Mutating a minibinder against a colicin D immunity protein domain

The target is a colicin D immunity protein domain-containing protein from Bacillales.

Target sequence: MDVNKYKKLMVDFLEEKMSADEFQTQYFKVFKGSDDIMGKPLFEILNGVFESADCYWHECLPGQETPFEISEQQLRKEINEALIKLNNLLNSR

Starting minibinder: HEVLRELRQGLREANRTLEENRGKSKEELERIYEEAKAKLEALFEKYKDSPEADKVKDRYFAHFDLHYKQVVADN

Folding the sequences together gives this model.
């Protein structure tokens, strides 16, 4: 399992090296291609990112989020939180 | 985006079914997986003419399969 692929995508998105649309596309490609067992704590983090990316819609404005559609601003917040959890998990091993 | 809402709920229900049955034998989990998968397939069949369903179908089934593998491995 190469968790660094996921981490690189999240970091690149947060550092604005990739757009939210590019992040969404690349994350689904990596997640769809995953065949490795990752353990429950890691899976919960990466599944959370999957749901964030799945809910992202480029026309959703900040403050107009629903349980089913989130803005880029909300996506950035959720990915940042997920990256913190991921780093904590990796550092605790 | 009512079709996507229903499809996301369907995926979440399928995954919840797997989570509720953690700890059961591999044979029981396989039966539960096939039943939940059939329900998700029926939901996508209901929306087979929808571009929204076409967009998410592969990634939702890939997600469900990955989740199943994690549940089985965690036992």
């Amino acid at each position: 399992m190469d968790v660094n692929k996921y981490k690189k995508l999240m970091v690149d998105f947060l550092e604005e090296k990739m757009s939210a649309d590019e992040f969404q596309t690349q994350y689904f490609k990596v997640f769809k291609g995953s065949d490795d067992i990752m353990g429950k704590p890691l899976f919960e983090i990466l599944n959370g990112v999957f749901e964030s990316a799945d809910c992202y819609w480029h026309e959703c404005l900040p403050g107009q989020e629903t349980p089913f559609e989130i803005s880029e601003q909300q996506l950035r917040k959720e990915i940042n939180e997920a990256l913190i959890k991921l780093n904590n998990l990796l550092n605790s091993r | 985006h009512e079709v996507l809402r229903e499809l996301r709920q369907g995926l979440r229900e399928a995954n919840r079914t797997l989570e509720e049955n953690r700890g059961k034998s591999k044979e029981e989990l396989e039966r539960i997986y096939e039943e939940a998968k059939a329900k998700l397939e029926a939901l996508f069949e209901k929306y087979k003419d929808s571009p929204e369903a076409d967009k998410v179908k592969d990634r939702y089934f890939a997600h469900f399969d990955l989740h199943y593998k994690q549940v089985v491995a965690d036992n």

All structures and binding effects here are computed rather than measured, so they may be mistaken.

In the V56D, Y60K, Q70L variant, the predicted interaction with the target is greatly weakened. No reliable bound arrangement emerges. In the starting binder's third helix, Y60 lies against target F50 and hydrogen-bonds to D54, while Q70 hydrogen-bonds to the backbone of target D36 and M38, which leucine's side chain cannot do. V56D also puts a negative charge near target D54. Any of these could matter.

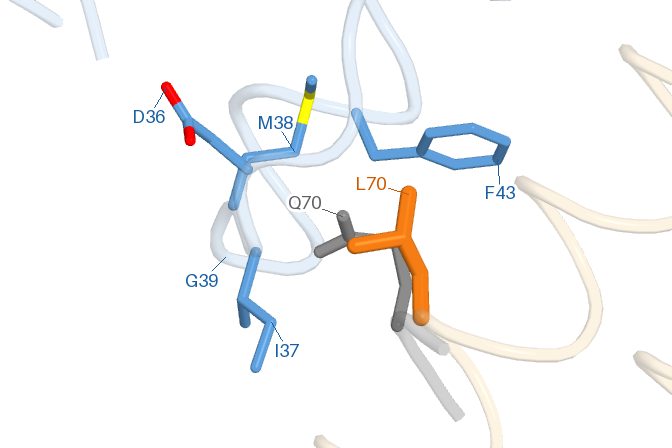
Q70L beside target D36, I37, M38 and F43, with the old side chain gray, the new one orange and target residues blue. Here and below, any dashes link polar atoms that lie close in one sampled model; the description keeps to bonds found in a majority of the models.

R8Q, R22A and K69I make predicted binding much weaker. Again the model cannot place the binder convincingly. Salt bridges are a possible casualty: R8, in the first helix, pairs with target D54, and K69, in the third, with target D35.

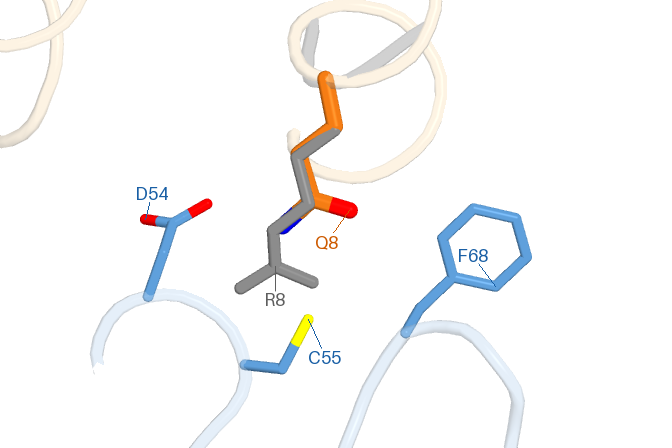
R8Q overlaid on the earlier pose, beside target D54, C55 and F68.

The R5Q, H67A, A73E variant looks like neither a better nor a worse binder than the starting design in the prediction. Each new side chain keeps its predecessor's partner: Q5 touches target F68, A67 target F43 and E73 target I37. These contacts seem undemanding about size or charge.

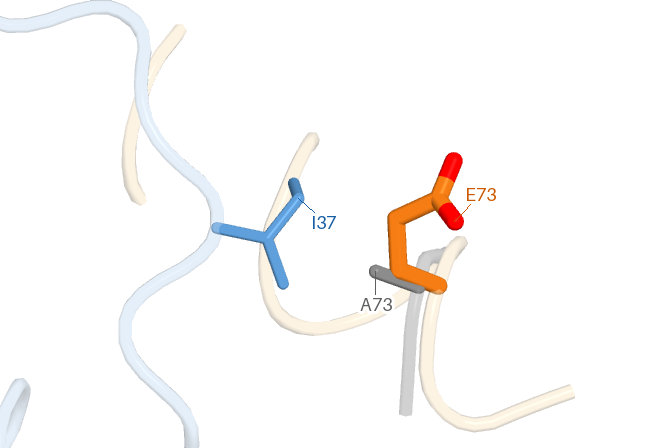
A73E beside target I37.

With R22E, L66P and Q70K, the modelled interaction is far weaker. The complex has no dependable pose. Binder L66 normally nestles against target F31, S34 and F43, and proline both changes that fit and tends to break helices. Q70's backbone hydrogen bonds may suffer too.

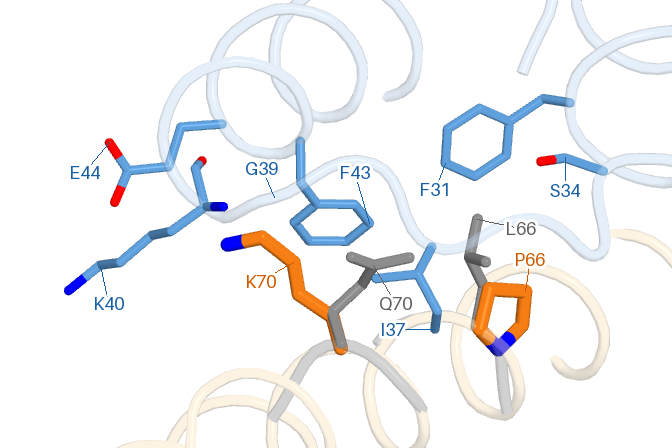
Q70K and L66P overlaid on the earlier pose, near target F31, S34, I37 and F43.

H1R, Y60W and H63N leave predicted binding about the same. R1 gives up target W57 but forms a salt bridge with E69. W60 keeps the hydrogen bond to target D54 while leaving F50, and N63 keeps the one to target N47 while leaving F31. The surviving polar contacts may be enough.

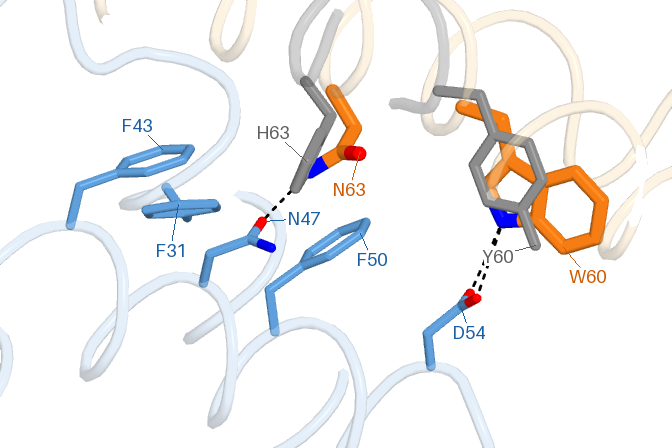
H63N and Y60W near target F31, N47, F50 and D54.

The H1N, A62E, H63L variant is predicted to bind about as well as the starting design. N1 reaches target E69 through a backbone hydrogen bond, and E62 gains a salt bridge with target K32. L63 drops the hydrogen bond to target N47 and sits against F31, K32 and F50, suggesting that a nonpolar side chain can serve here.

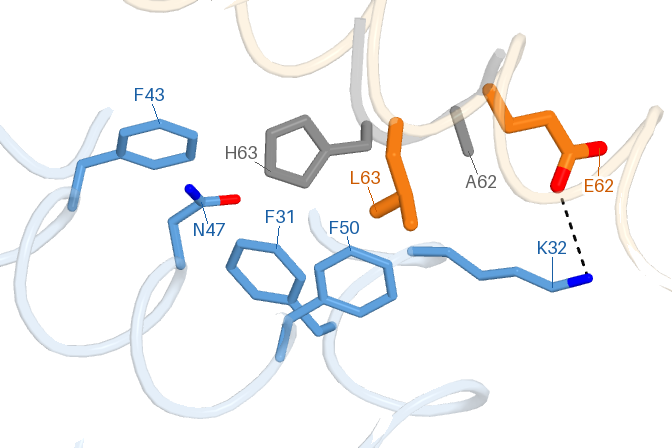
H63L and A62E near target F31, K32, N47 and F50.

In the L11M, R22K, R59V variant, the computed interaction is preserved. M11 makes fuller contact with target F50, and K22, in a binder loop, remains a positive charge near target K40. V59 loses arginine's salt bridge to target D54 but touches F28, K32 and F50, so nonpolar contact may compensate.

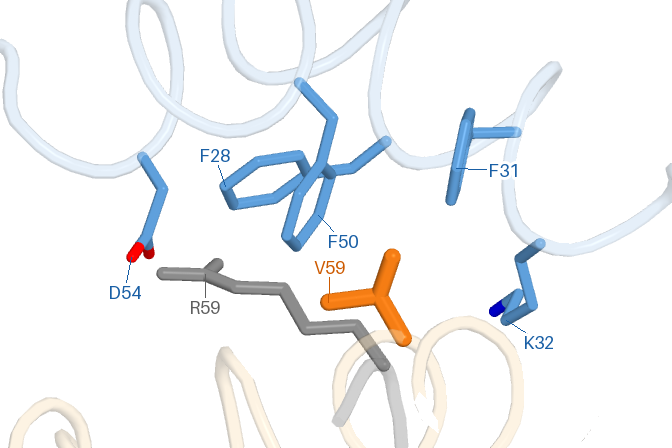
R59V among target F28, K32, F50 and D54.

R22K, K69I and Q70E make modelled binding much weaker. No trustworthy pose is found. R22K was just tolerated, which points toward the other mutations. I69 cannot pair with target D35, and E70 lacks the amide that lets glutamine donate hydrogen bonds to the target's backbone.

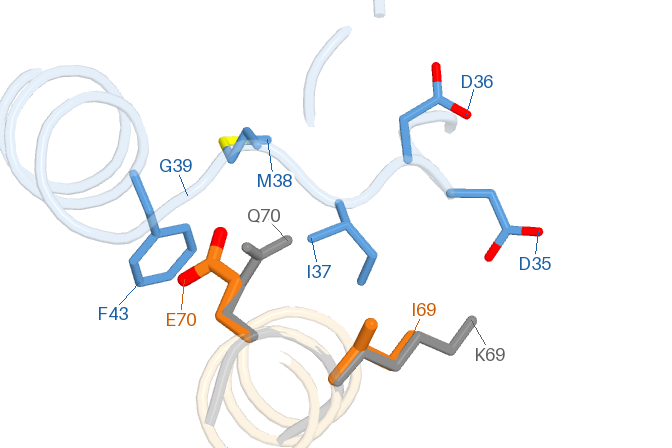
Q70E and K69I overlaid on the earlier pose, near target D35, D36, I37 and M38.

The R8N, V56N, D74W variant looks like a far worse binder than the starting design in the model. Its placement is too uncertain to read contacts from. Asparagine may be too short and polar to cover target C55 and F68 as R8 does, and W74 adds bulk near target G39 and K40.

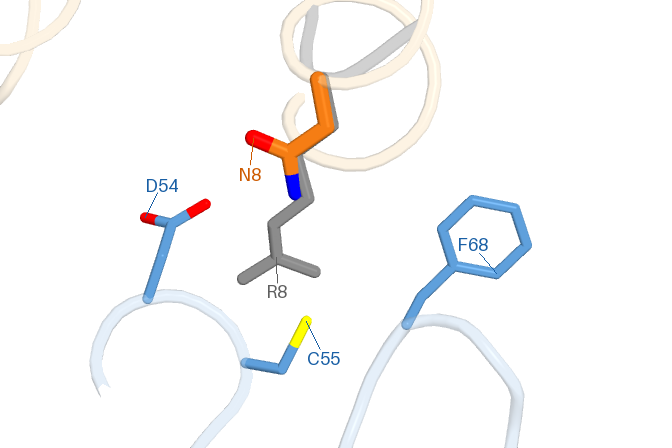
R8N overlaid on the earlier pose, beside target D54, C55 and F68.

With R8M, H63V and D74E, the predicted interaction is greatly strengthened. M8 gives up arginine's salt bridge and hydrogen bonds, lying instead along target E51, D54 and F68, so a long, greasy side chain may matter more here than charge. V63 keeps target F31 and F50 without the bond to N47. E74, longer than aspartate, now hydrogen-bonds to the backbone of target K40. The credit cannot be divided, and all three mutations carry forward into the best design so far.

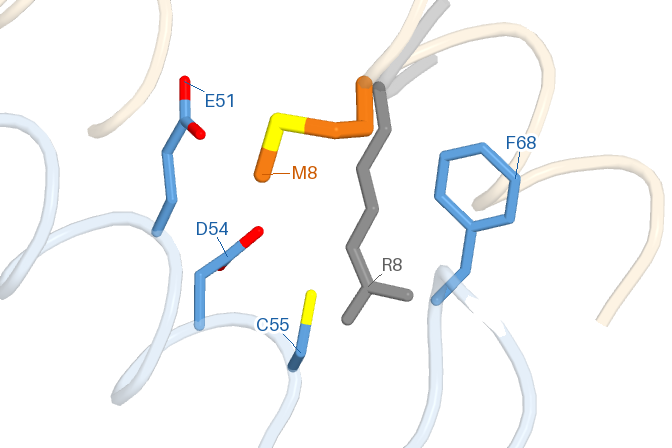
R8M beside target E51, D54, C55 and F68.

E19Q, R22L and L66Q make predicted binding much weaker. Binder position 19 loses a salt bridge with target K40, and L22 only grazes that lysine. Q66 retains target F43 but lets go of F31 and S34, plausibly because a polar amide suits this aromatic patch poorly.

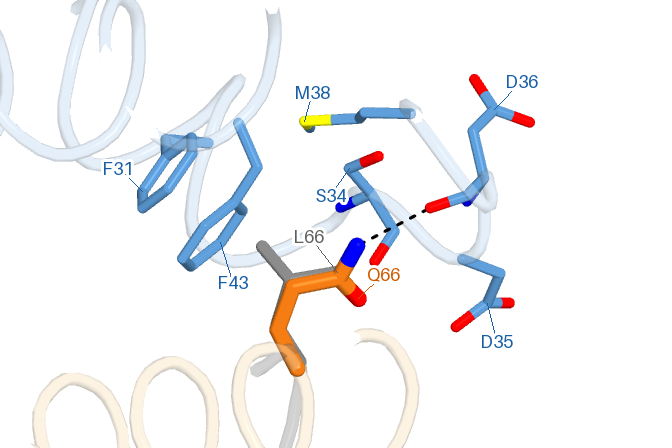
L66Q near target F31, S34 and F43.

The F61L, K69R, V71I variant looks like a better binder than the best design so far in the prediction. R69 keeps the salt bridge with target D35 and adds a hydrogen bond to the backbone of S34, fitting arginine's ability to bond in several directions. Binder positions 61 and 71 make no lasting target contact before or after, though they could act indirectly. All three mutations are kept in the new best design so far.

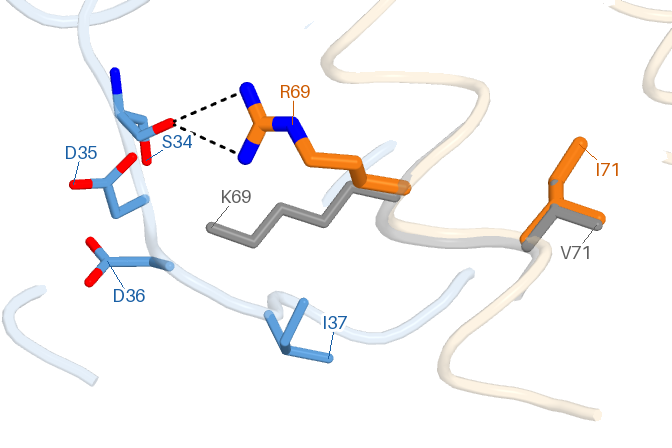
K69R and V71I near target S34, D35, D36 and I37.

In the R59D, H67F, E74S variant, the modelled interaction is greatly weakened. D59 pairs with target K32 but abandons F28, F50 and the salt bridge to D54. S74 loses glutamate's hold on target G39 and K40, while F67 touches target F43 just as histidine did. The new salt bridge apparently cannot offset the losses.

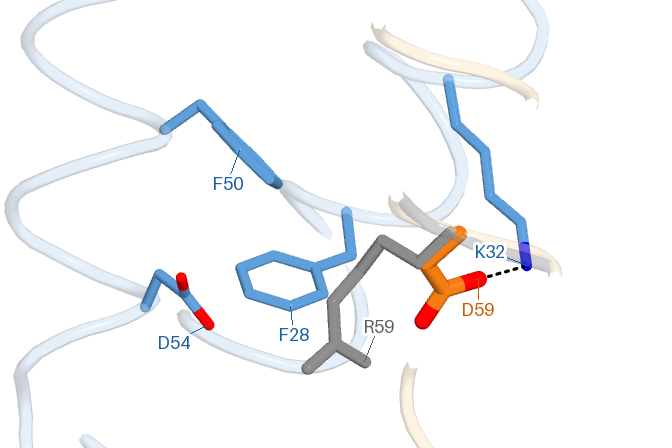
R59D near target F28, K32, F50 and D54.

Q9M, R22Q and L66F make computed binding much weaker. M9 still meets target F68, and Q22 largely withdraws from target K40. F66 keeps leucine's partners and adds target M38, while binder Q70 shifts from resting against M38 to I37. The ring may crowd its neighbor, but the contacts do not clearly explain so large a drop.

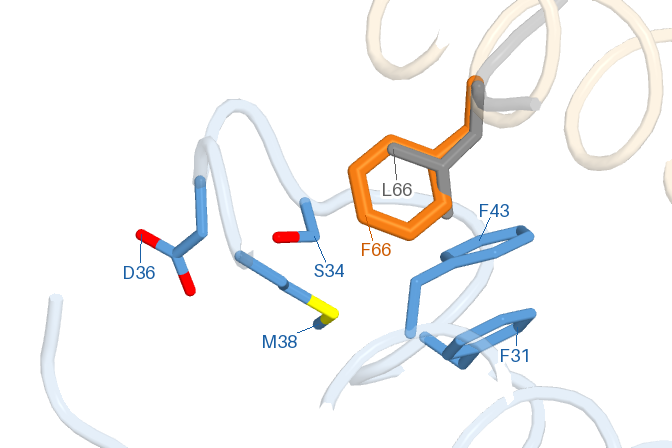
L66F among target F31, S34, M38 and F43.

The Q9A, R59K, V63A variant is predicted to be a far worse binder than the best design so far. A9 loses target F68. K59 keeps the salt bridge to target D54 but leaves K32, and A63 retains only target F50, losing F31 and K32. Binder R69 and E74 also lose their hydrogen bonds to the target's backbone, so smaller side chains may loosen the whole third helix.

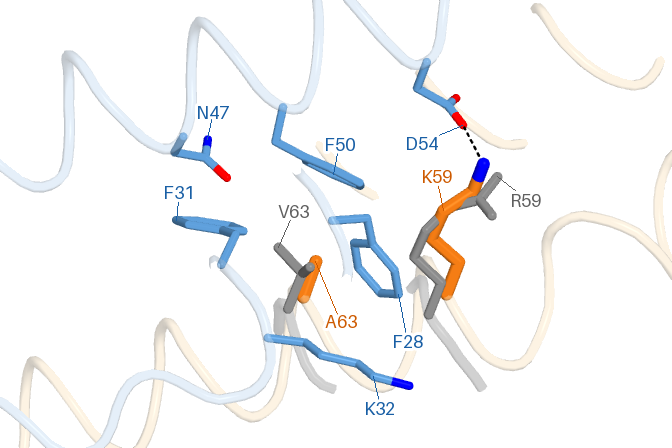
R59K and V63A near target F28, F31, K32, F50 and D54.

With R22A, L66Y and E74D, the predicted interaction is far weaker. Y66 adds hydrogen bonds to target S34 and the backbone of D36. However, A22 loses target K40, the shorter D74 no longer bonds to that residue's backbone, and binder Y60 slips off target F50. New hydrogen bonds do not guarantee a better overall fit.

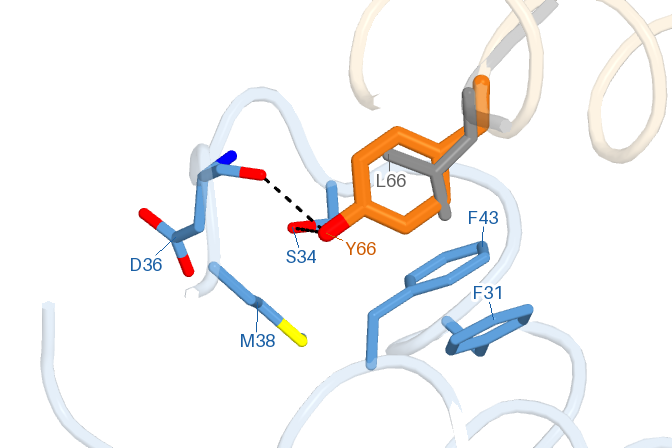
L66Y among target F31, S34, D36 and F43.

R59E, L66M and R69K make modelled binding much weaker. Like aspartate earlier, E59 turns to target K32 and forfeits F28, F50 and D54. M66 keeps target F31 and F43 but loses S34, and K69 reaches neither target S34 nor D35. The losses run along the helix, so no single mutation takes the blame.

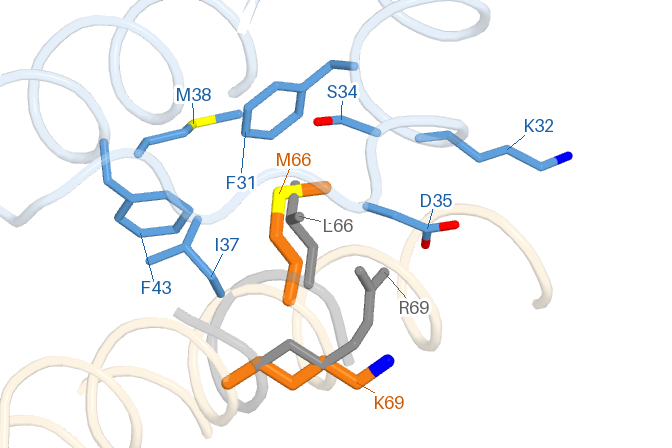
L66M and R69K near target F31, S34, D35 and F43.

The best design overall carries R8M, F61L, H63V, K69R, V71I and D74E. It is predicted to bind far better than the starting design, with a confidently modelled interface.

Final sequence: HEVLRELMQGLREANRTLEENRGKSKEELERIYEEAKAKLEALFEKYKDSPEADKVKDRYLAVFDLHYRQIVAEN

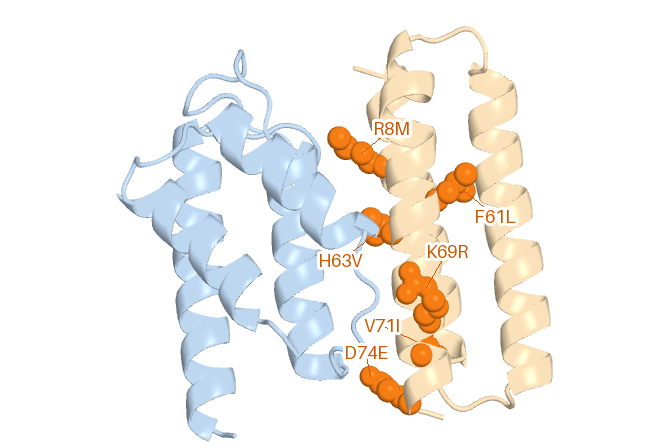
The final complex, with the target pale blue, the binder pale orange and side chains that differ from the start as orange spheres.

The predictions favor a binder whose third helix covers the target's aromatic patch of F28, F31, F43 and F50. That means a modest nonpolar side chain such as valine at binder position 63, leucine at 66, and arginine at 59, where it also pairs with target D54. Valine is tolerated at 59, and tyrosine or tryptophan at 60 can hydrogen-bond to D54. In the first helix, methionine is favored at 8, against target D54 and F68.

Along the target's loop and the adjoining K40, the predictions favor long polar side chains: binder R69 for S34 and D35, Q70 for the backbone of D36 and M38, and E74 for the backbone of K40. Binder positions 1, 5, 62 and 73 appear more forgiving.

The changes to avoid are acidic residues at binder position 59, alanine at 63, glutamine or asparagine at 8, isoleucine at 69, shorter side chains at 74, and replacing L66 or Q70. Variants that remove the positive charge at 22 also all fare badly in the model, despite its closeness to target K40. Since mutations always come in groups, these are patterns across predictions rather than isolated effects.